# A nanobody against an archaeal DUF47 family protein

The surface covered by this nanobody, on an archaeal DUF47 family protein, was largely helical, with hydrophobic side chains among charged ones and an aromatic-rich loop near the N-terminus. All structures and binding effects here, however plausible, were computed rather than measured.

Target: MSKAIYWQYNEFIQSRKEKLVKMLISEIIFLKTNIQKVRNQTEIQELKIALDKLEFLLTKLEKVSSDIPETDFDKIIMLIYGIFKVIAEKLEV

Starting nanobody: DVQLVESGGGSVQAGGSLRLSCAASGKTSRIREMGWFRQAPGKEREGVAAGIIGSGDTYYADSVKGRFTVSLDNAENTVYLQMNSLKPEDTALYYCAASRLRFFLFFGFKEDNYWGQGTQVTVSS

Computed backbone of the complex, before any changes:
């Protein structure tokens, strides 16, 4: 299995924290906009759990007063990857 | 289940421009991000530029920022790469890629992406 490689975006005019916040807000909006297209009750429940996880992470990140260390950034990005993967599998768009 | 077909490669002198195109077909409704990678001989494949379907967010490698522009045509399921101010070090096989995951085209596992066959770009000095 290839190691996930963090890539520094050229669009970082902001901190690693702000990048994570942007990713989370964008996916939250996407999920809220599209969850009504899902009919399976088990999948709806899984997507609601994923939404709760995204909103919880966003809340925690917004309370952090300093930027995220690189090692913590890698751990958080892999957590977000797992959540995004669930959403991609369950959401029909 | 998704097929990607690149076009637009070729040879150009340094300082010149090229425009690459990549059309997606098949189960395209699940694509969330499209973009471009490149691979020079003896080097690992690297991310070049990507765009997020819907939001329009774009991302670039440091080496191409300001010179390359990625754009998406949602109606045609097509991603473009406008390459300006080309340099010999841009010489590579350019691959189109697509992902079901937003923001993870360059960060995820290569196995999560759909891949084109590549189009050659050669920049002579």
């Amino acid at each position: 299995m290839s190691k996930a490689i963090y890539w520094q975006y050229n669009e970082f005019i902001q901190s690693r924290k702000e990048k994570l916040v942007k990713m989370l807000i964008s996916e939250i909006i996407f999920l809220k906009t599209n969850i009504q297209k899902v009919r399976n009750q088990t999948e709806i429940q899984e997507l609601k759990i994923a939404l709760d996880k995204l909103e919880f992470l966003l809340t925690k990140l917004e309370k952090v007063s300093s930027d995220i260390p690189e090692t913590d950034f890698d751990k958080i990005i892999m957590l977000i990857y797992g959540i995004f993967k669930v959403i991609a599998e369950k959401l029909e768009v | 289940d998704v097929q990607l077909v690149e076009s637009g490669g070729g040879s150009v002198q340094a300082g010149g421009s090229l425009r690459l195109s990549c059309a997606a077909s098949g189960k395209t409704s699940r694509i969330r991000e499209m973009g471009w990678f490149r691979q020079a001989p003896g080097k690992e494949r690297e991310g070049v530029a990507a765009g997020i379907i819907g939001s329009g967010d774009t991302y670039y490698a440091d080496s191409v920022k300001g010179r390359f522009t990625v754009s998406l045509d949602n109606a045609e399921n097509t991603v473009y790469l406008q390459m300006n101010s080309l340099k010999p070090e841009d010489t590579a096989l350019y691959y189109c890629a697509a992902s079901r995951l937003r923001f993870f085209l360059f960060f995820g596992f290569k196995e999560d992406n759909y891949w084109g066959q590549g189009t050659q770009v050669t920049v002579s000095s």

Numbering runs sequentially along each chain, without an antibody scheme. Every mutation was in the nanobody, and each mutant was built on and compared with the best design so far, the baseline.

Mutant 1. Phenylalanine 103 to methionine replaced a CDR3 ring that lay against target Met23 and Ser26. Computed binding went down. The pose shifted, and methionine touched target Lys22 and Met23, suggesting that a flexible chain seated the loop less well.

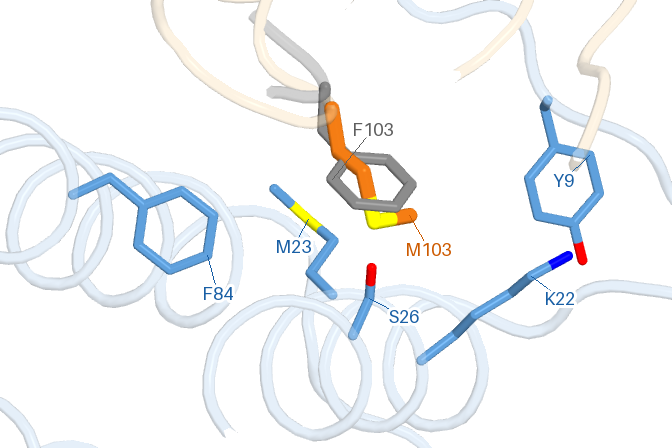
Phenylalanine 103 (gray) to methionine (orange), with target residues in blue, including Lys22, Met23 and Ser26. Here and below, any dashes link polar atoms that lie close in one sampled model; only those that persist from model to model count as bonds in the text.

Mutant 2. Phenylalanine 104 to histidine altered a CDR3 residue surrounded by target Met23, Ile77, Ile80, Tyr81 and Phe84. The mutant was predicted to bind more weakly. It could not be placed reliably; a polar ring probably suited this hydrophobic patch poorly.

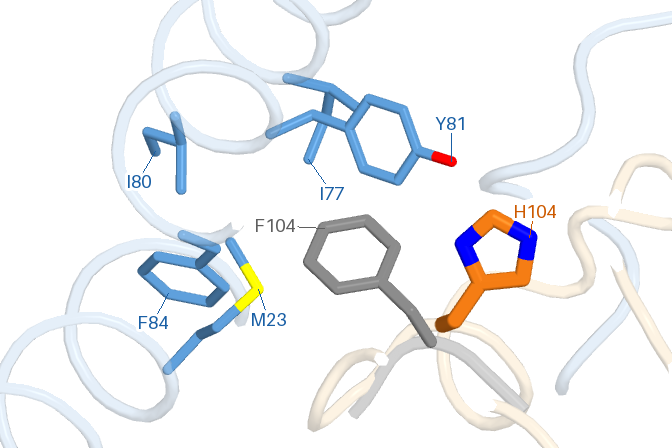
Phenylalanine 104 to histidine, with target Met23, Ile77, Ile80, Tyr81 and Phe84.

Mutant 3. Tyrosine 59 to tryptophan enlarged a CDR2 ring resting on target Tyr9. The mutation was predicted to be tolerated, without a gain, and was not kept. Tryptophan reached target Trp7 as well, so added contact alone was apparently insufficient.

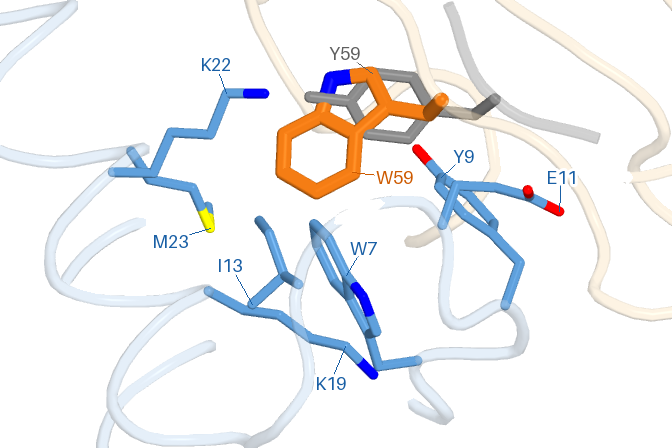
Tyrosine 59 to tryptophan, near target Trp7 and Tyr9.

Mutant 4. Phenylalanine 106 to glutamine was paired with lysine 110 to glutamate, both in CDR3. The ring had touched target Trp7, while the lysine had no lasting contact. Computed binding went up, and this became the baseline. Gln106 lay against target Trp7 and Tyr9, made a backbone hydrogen bond with Trp7 and hydrogen-bonded to Lys19; Glu110 only grazed target Ile5. Nanobody Phe37 gained target Trp7, and Phe107 gained Met23 and Phe73. The new hydrogen bonds offered a plausible explanation, though neither mutation was tested alone.

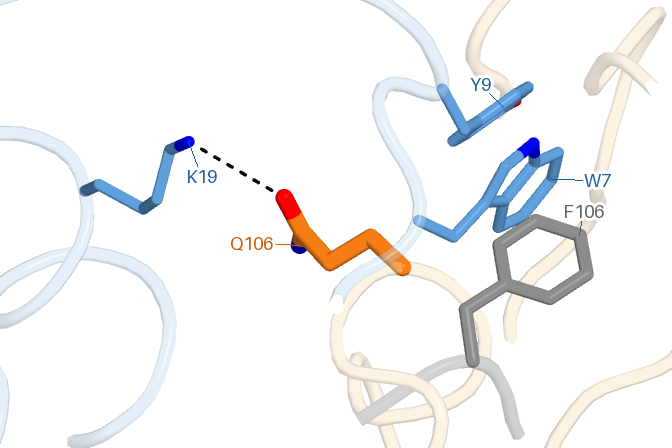
Phenylalanine 106 to glutamine, with target Trp7, Tyr9 and Lys19.

Mutant 5. Leucine 101 to aspartate put a charge where CDR3 met target Tyr81, Phe84 and Lys85. It was predicted to be severely damaging. No dependable pose emerged; shedding water from a carboxylate beside two rings probably cost more than the lysine could repay.

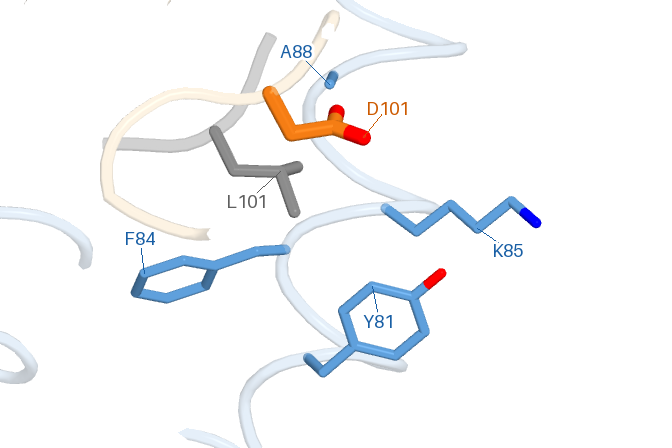
Leucine 101 to aspartate, with target Tyr81, Phe84 and Lys85.

Mutant 6. Phenylalanine 107 to asparagine removed a CDR3 ring contacting target Tyr6, Met23, Phe73 and Ile77. The result was inferior by the score. Asparagine merely brushed target Ile5, Tyr6 and Lys19, and hydrogen bonds from nanobody Gln106 to target Lys19 and nanobody Glu111 to target Tyr81 disappeared. The amide seemed too small and polar to fill the space.

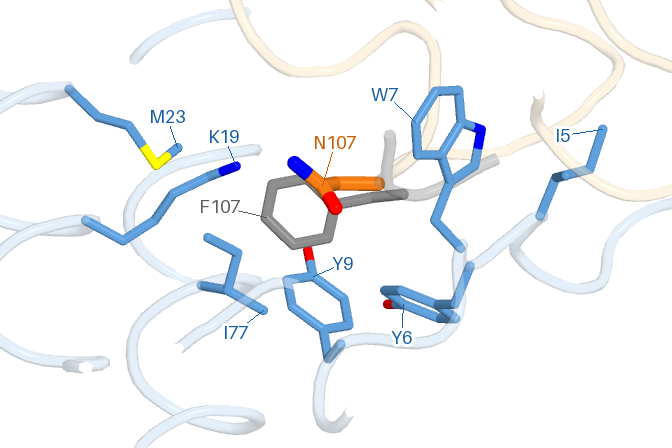
Phenylalanine 107 to asparagine, near target Tyr6, Lys19, Met23 and Ile77.

Mutant 7. Arginine 102 to glycine accompanied glycine 108 to phenylalanine in CDR3. The arginine had hydrogen-bonded to target Ser26, formed a salt bridge with Glu27 and leaned on Phe30; the glycine had a backbone hydrogen bond with target Ile5. Computed binding went down sharply. The pose was uncertain, and either the lost arginine contacts or crowding at 108 could have been responsible.

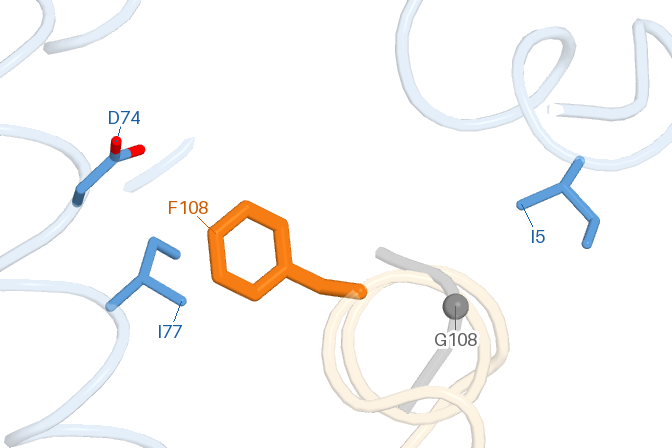
Glycine 108 to phenylalanine, with target Ile5, Asp74 and Ile77.

Mutant 8. Glutamine 106 to proline was combined with phenylalanine 107 to tyrosine. The glutamine had engaged target Trp7, Tyr9 and Lys19, and the ring Tyr6, Met23, Phe73 and Ile77. Weaker binding was predicted. In a shifted pose, Pro106 made no stable contact and Tyr107 retained only target Ile77. Nanobody Leu101 left target Phe84, and Gly108 lost its backbone bond. Either mutation might have unsettled the loop.

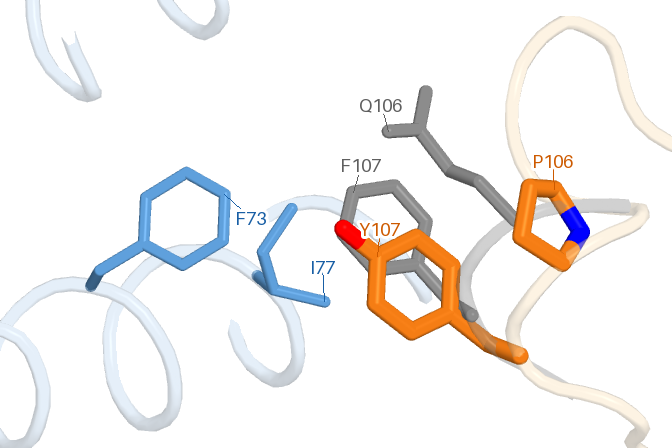
Phenylalanine 107 to tyrosine and glutamine 106 to proline, with target Phe73 and Ile77 and the old binder overlaid on the new pose.

Mutant 9. Glutamine 106 to proline was next made alone, replacing the hydrogen-bond partner of target Trp7 and Lys19. It was predicted to be damaging. Proline still touched target Trp7, but nanobody Phe107 lost target Met23 and Gly108 lost its backbone bond. Proline's rigidity and inability to donate hydrogen bonds were likely causes.

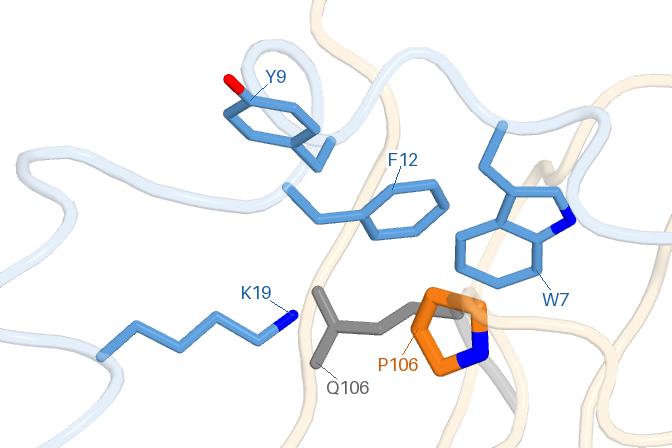
Glutamine 106 to proline, near target Trp7, Tyr9 and Lys19.

Mutant 10. Aspartate 57 to tryptophan changed a CDR2 residue lying against target Lys22. Computed binding stayed about level, and the baseline stood. The pose moved, with tryptophan touching target Lys22 and Ser26, while nanobody Gln106 and Gly108 lost their backbone bonds to target Trp7 and Ile5. Gains and losses may have cancelled.

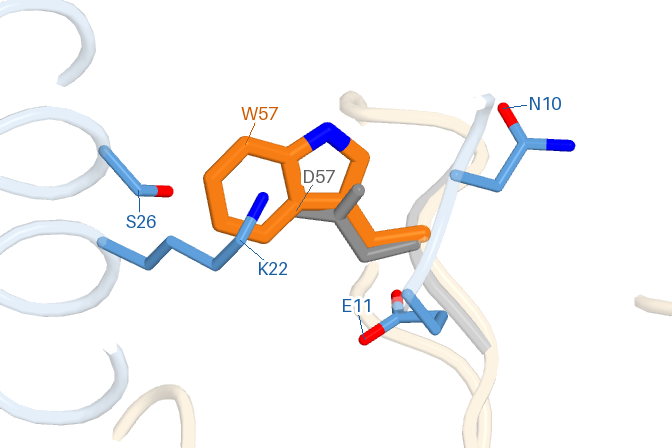
Aspartate 57 to tryptophan, near target Lys22 and Ser26, with the old binder overlaid on the new pose.

Mutant 11. Glycine 56 to aspartate added a side chain at a CDR2 position with no persistent target contact. The mutant was predicted to bind more tightly and became the baseline. Asp56 also stood clear of the target. Nanobody Tyr60 gained target Asn10 and Arg102 bonded to the backbone of target Ser26, although the same two backbone bonds as in mutant 10 were lost. The contacts did not explain the gain, which may have been indirect.

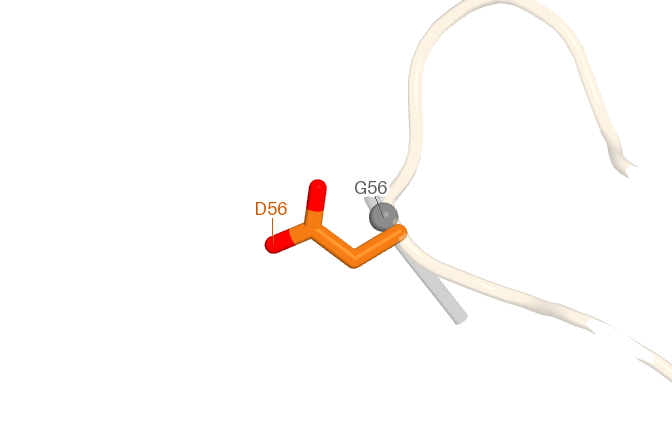
Glycine 56 to aspartate, with no target residue close enough to be drawn.

Mutant 12. Phenylalanine 103 to isoleucine exchanged the ring on target Met23 and Ser26 for a branched chain. The mutant was far inferior by the score. Isoleucine kept only Met23. Nanobody Asp57 lost a salt bridge to target Lys22, while Phe104 and Phe107 lost target Ile77 and Phe73, respectively. Together with mutant 1, this implied that the ring's shape mattered beyond its hydrophobicity.

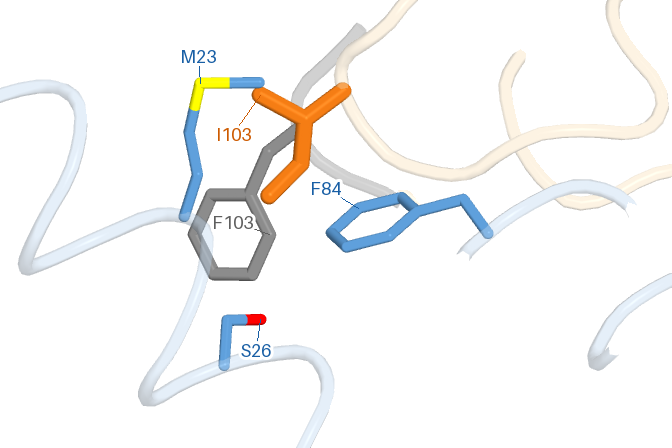
Phenylalanine 103 to isoleucine, with target Met23, Ser26 and Phe84.

Mutant 13. Serine 55 to threonine added a methyl group to a CDR2 residue that skimmed target Ser26. Computed binding went down. Threonine had no regular contact, but so faint a loss hardly explained the result.

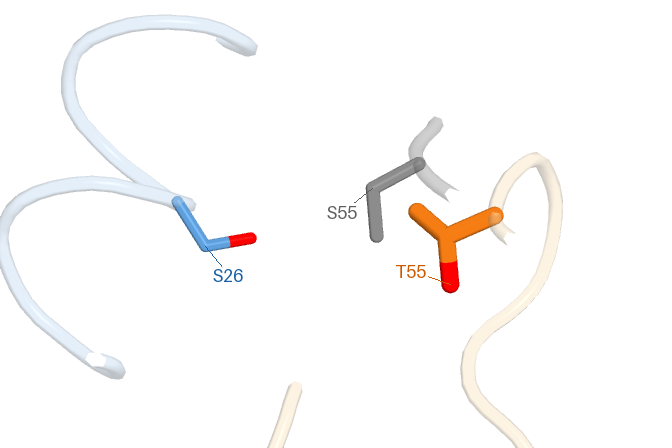
Serine 55 to threonine, with target Ser26.

Mutant 14. Phenylalanine 104 to glycine came with phenylalanine 109 to valine. In CDR3, the first ring had covered target Met23, Ile77, Ile80, Tyr81 and Phe84, and the second Ile77, Met78 and Tyr81. Much weaker binding was predicted. Gly104 lost contact and Val109 held only Tyr81. Nanobody Phe103 reached target Phe84, and Phe107 traded target Phe73 for Ile80 and Tyr81, apparently without making up for the missing rings.

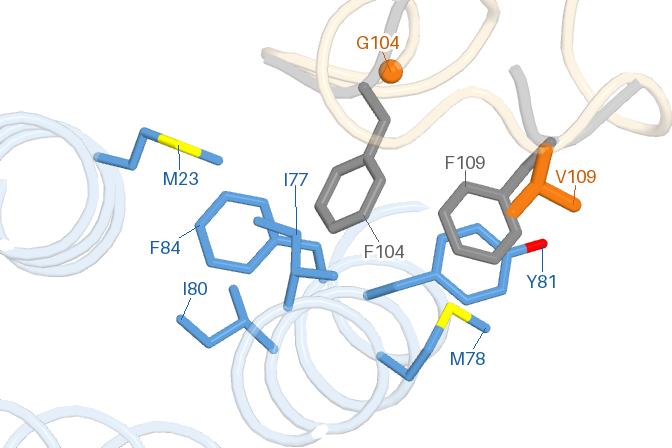
Phenylalanine 104 to glycine and phenylalanine 109 to valine, with target Met23, Ile77, Met78, Ile80, Tyr81 and Phe84.

Mutant 15. Phenylalanine 103 to leucine was joined by glutamine 106 to leucine. The ring had rested on target Met23 and Ser26; the glutamine had touched target Trp7 and bonded to Lys19 and the Tyr6 backbone. The pair was predicted to be highly damaging. Leu103 met target Met23 and Phe84, Leu106 disengaged, and nanobody Phe37 and Ala50 lost target Trp7. Asp57's salt bridge also vanished. Both mutations may have contributed, as other replacements at each position had fared poorly.

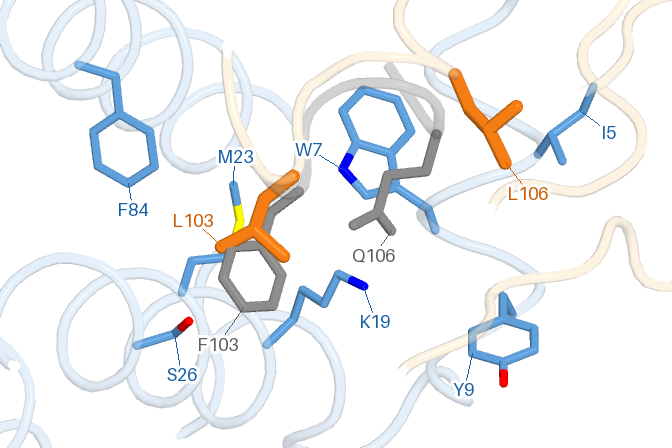
Glutamine 106 and phenylalanine 103 to leucine, near target Trp7, Lys19, Met23, Ser26 and Phe84.

Mutant 16. Glutamate 33 to leucine, in CDR1, was made with leucine 105 to methionine, in CDR3. The glutamate had no sustained target contact, and the leucine only brushed target Trp7. Computed binding went down steeply. No trustworthy pose was found, and the sparse original contacts left the cause unexplained.

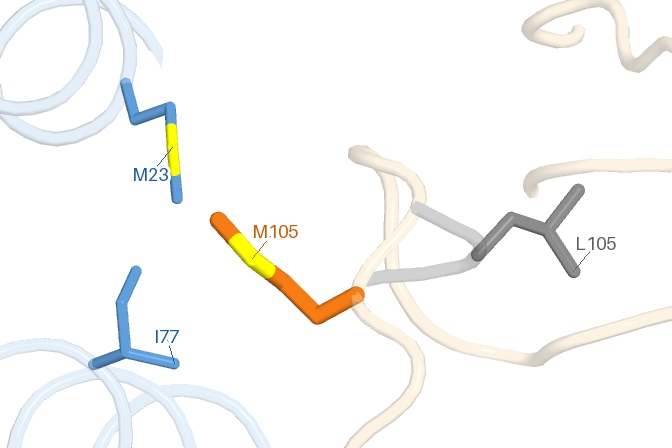
Leucine 105 to methionine, with target Met23 and Ile77.

Mutant 17. Leucine 101 to phenylalanine was coupled with phenylalanine 107 to leucine. The leucine had contacted target Tyr81, Phe84 and Lys85, and the ring Tyr6, Met23, Phe73 and Ile77. This mutant was predicted to bind far more weakly. The pose changed: Phe101 touched only target Ala88, and Leu107 met target Met23, Ile77 and Phe84. Nanobody Arg32 lost target Phe30 and Leu91, and Phe37 lost target Trp7. The two sites seemed sensitive to shape, although their effects were not separated.

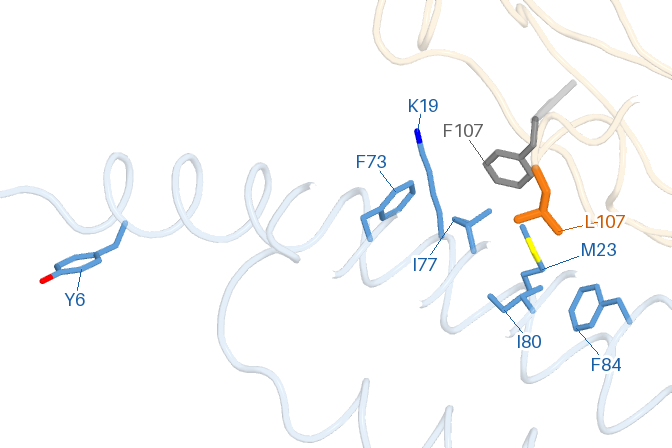
Phenylalanine 107 to leucine, near target Tyr6, Met23, Phe73, Ile77 and Phe84.

The best design was mutant 11, carrying glycine 56 to aspartate, phenylalanine 106 to glutamine and lysine 110 to glutamate. It was far superior to the start by the score, with a confidently modelled interface.

Final nanobody: DVQLVESGGGSVQAGGSLRLSCAASGKTSRIREMGWFRQAPGKEREGVAAGIIGSDDTYYADSVKGRFTVSLDNAENTVYLQMNSLKPEDTALYYCAASRLRFFLQFGFEEDNYWGQGTQVTVSS

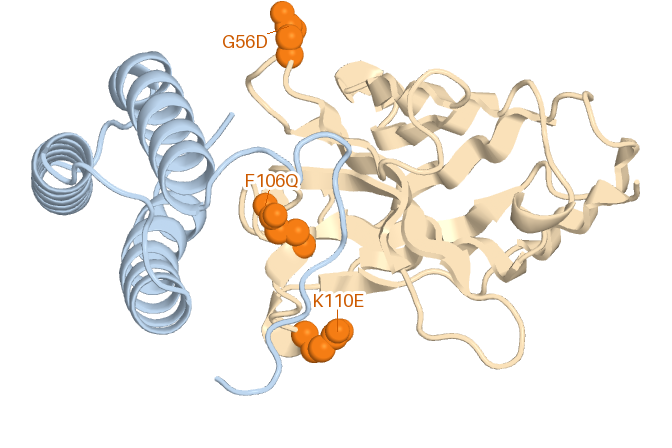
The final complex, with the target pale blue, the binder pale orange and side chains that differ from the start as orange spheres.

The predictions favored a binder whose CDR3 carried the interface. Phenylalanines at 103, 104 and 107, with leucine at 101, covered the hydrophobic surface around target Met23, Phe73, Ile77, Tyr81 and Phe84. Polar residues bordered this core: nanobody Gln106 bonded to target Lys19 and the N-terminal loop, Arg102 to target Ser26 and Glu27, and Glu111 and Asp112 to target Tyr81 and Lys85. Of these, only position 106 was tested singly, and the neighboring hydrophobic Phe109 was changed only in a pair.

In CDR2, the predictions favored aspartate at 56 and serine at 55 for unclear reasons, and tolerated tryptophan at 57 or 59. They argued against polar or charged replacements at 101, 104 and 107, aliphatic substitutes for the ring at 103, and proline at 106.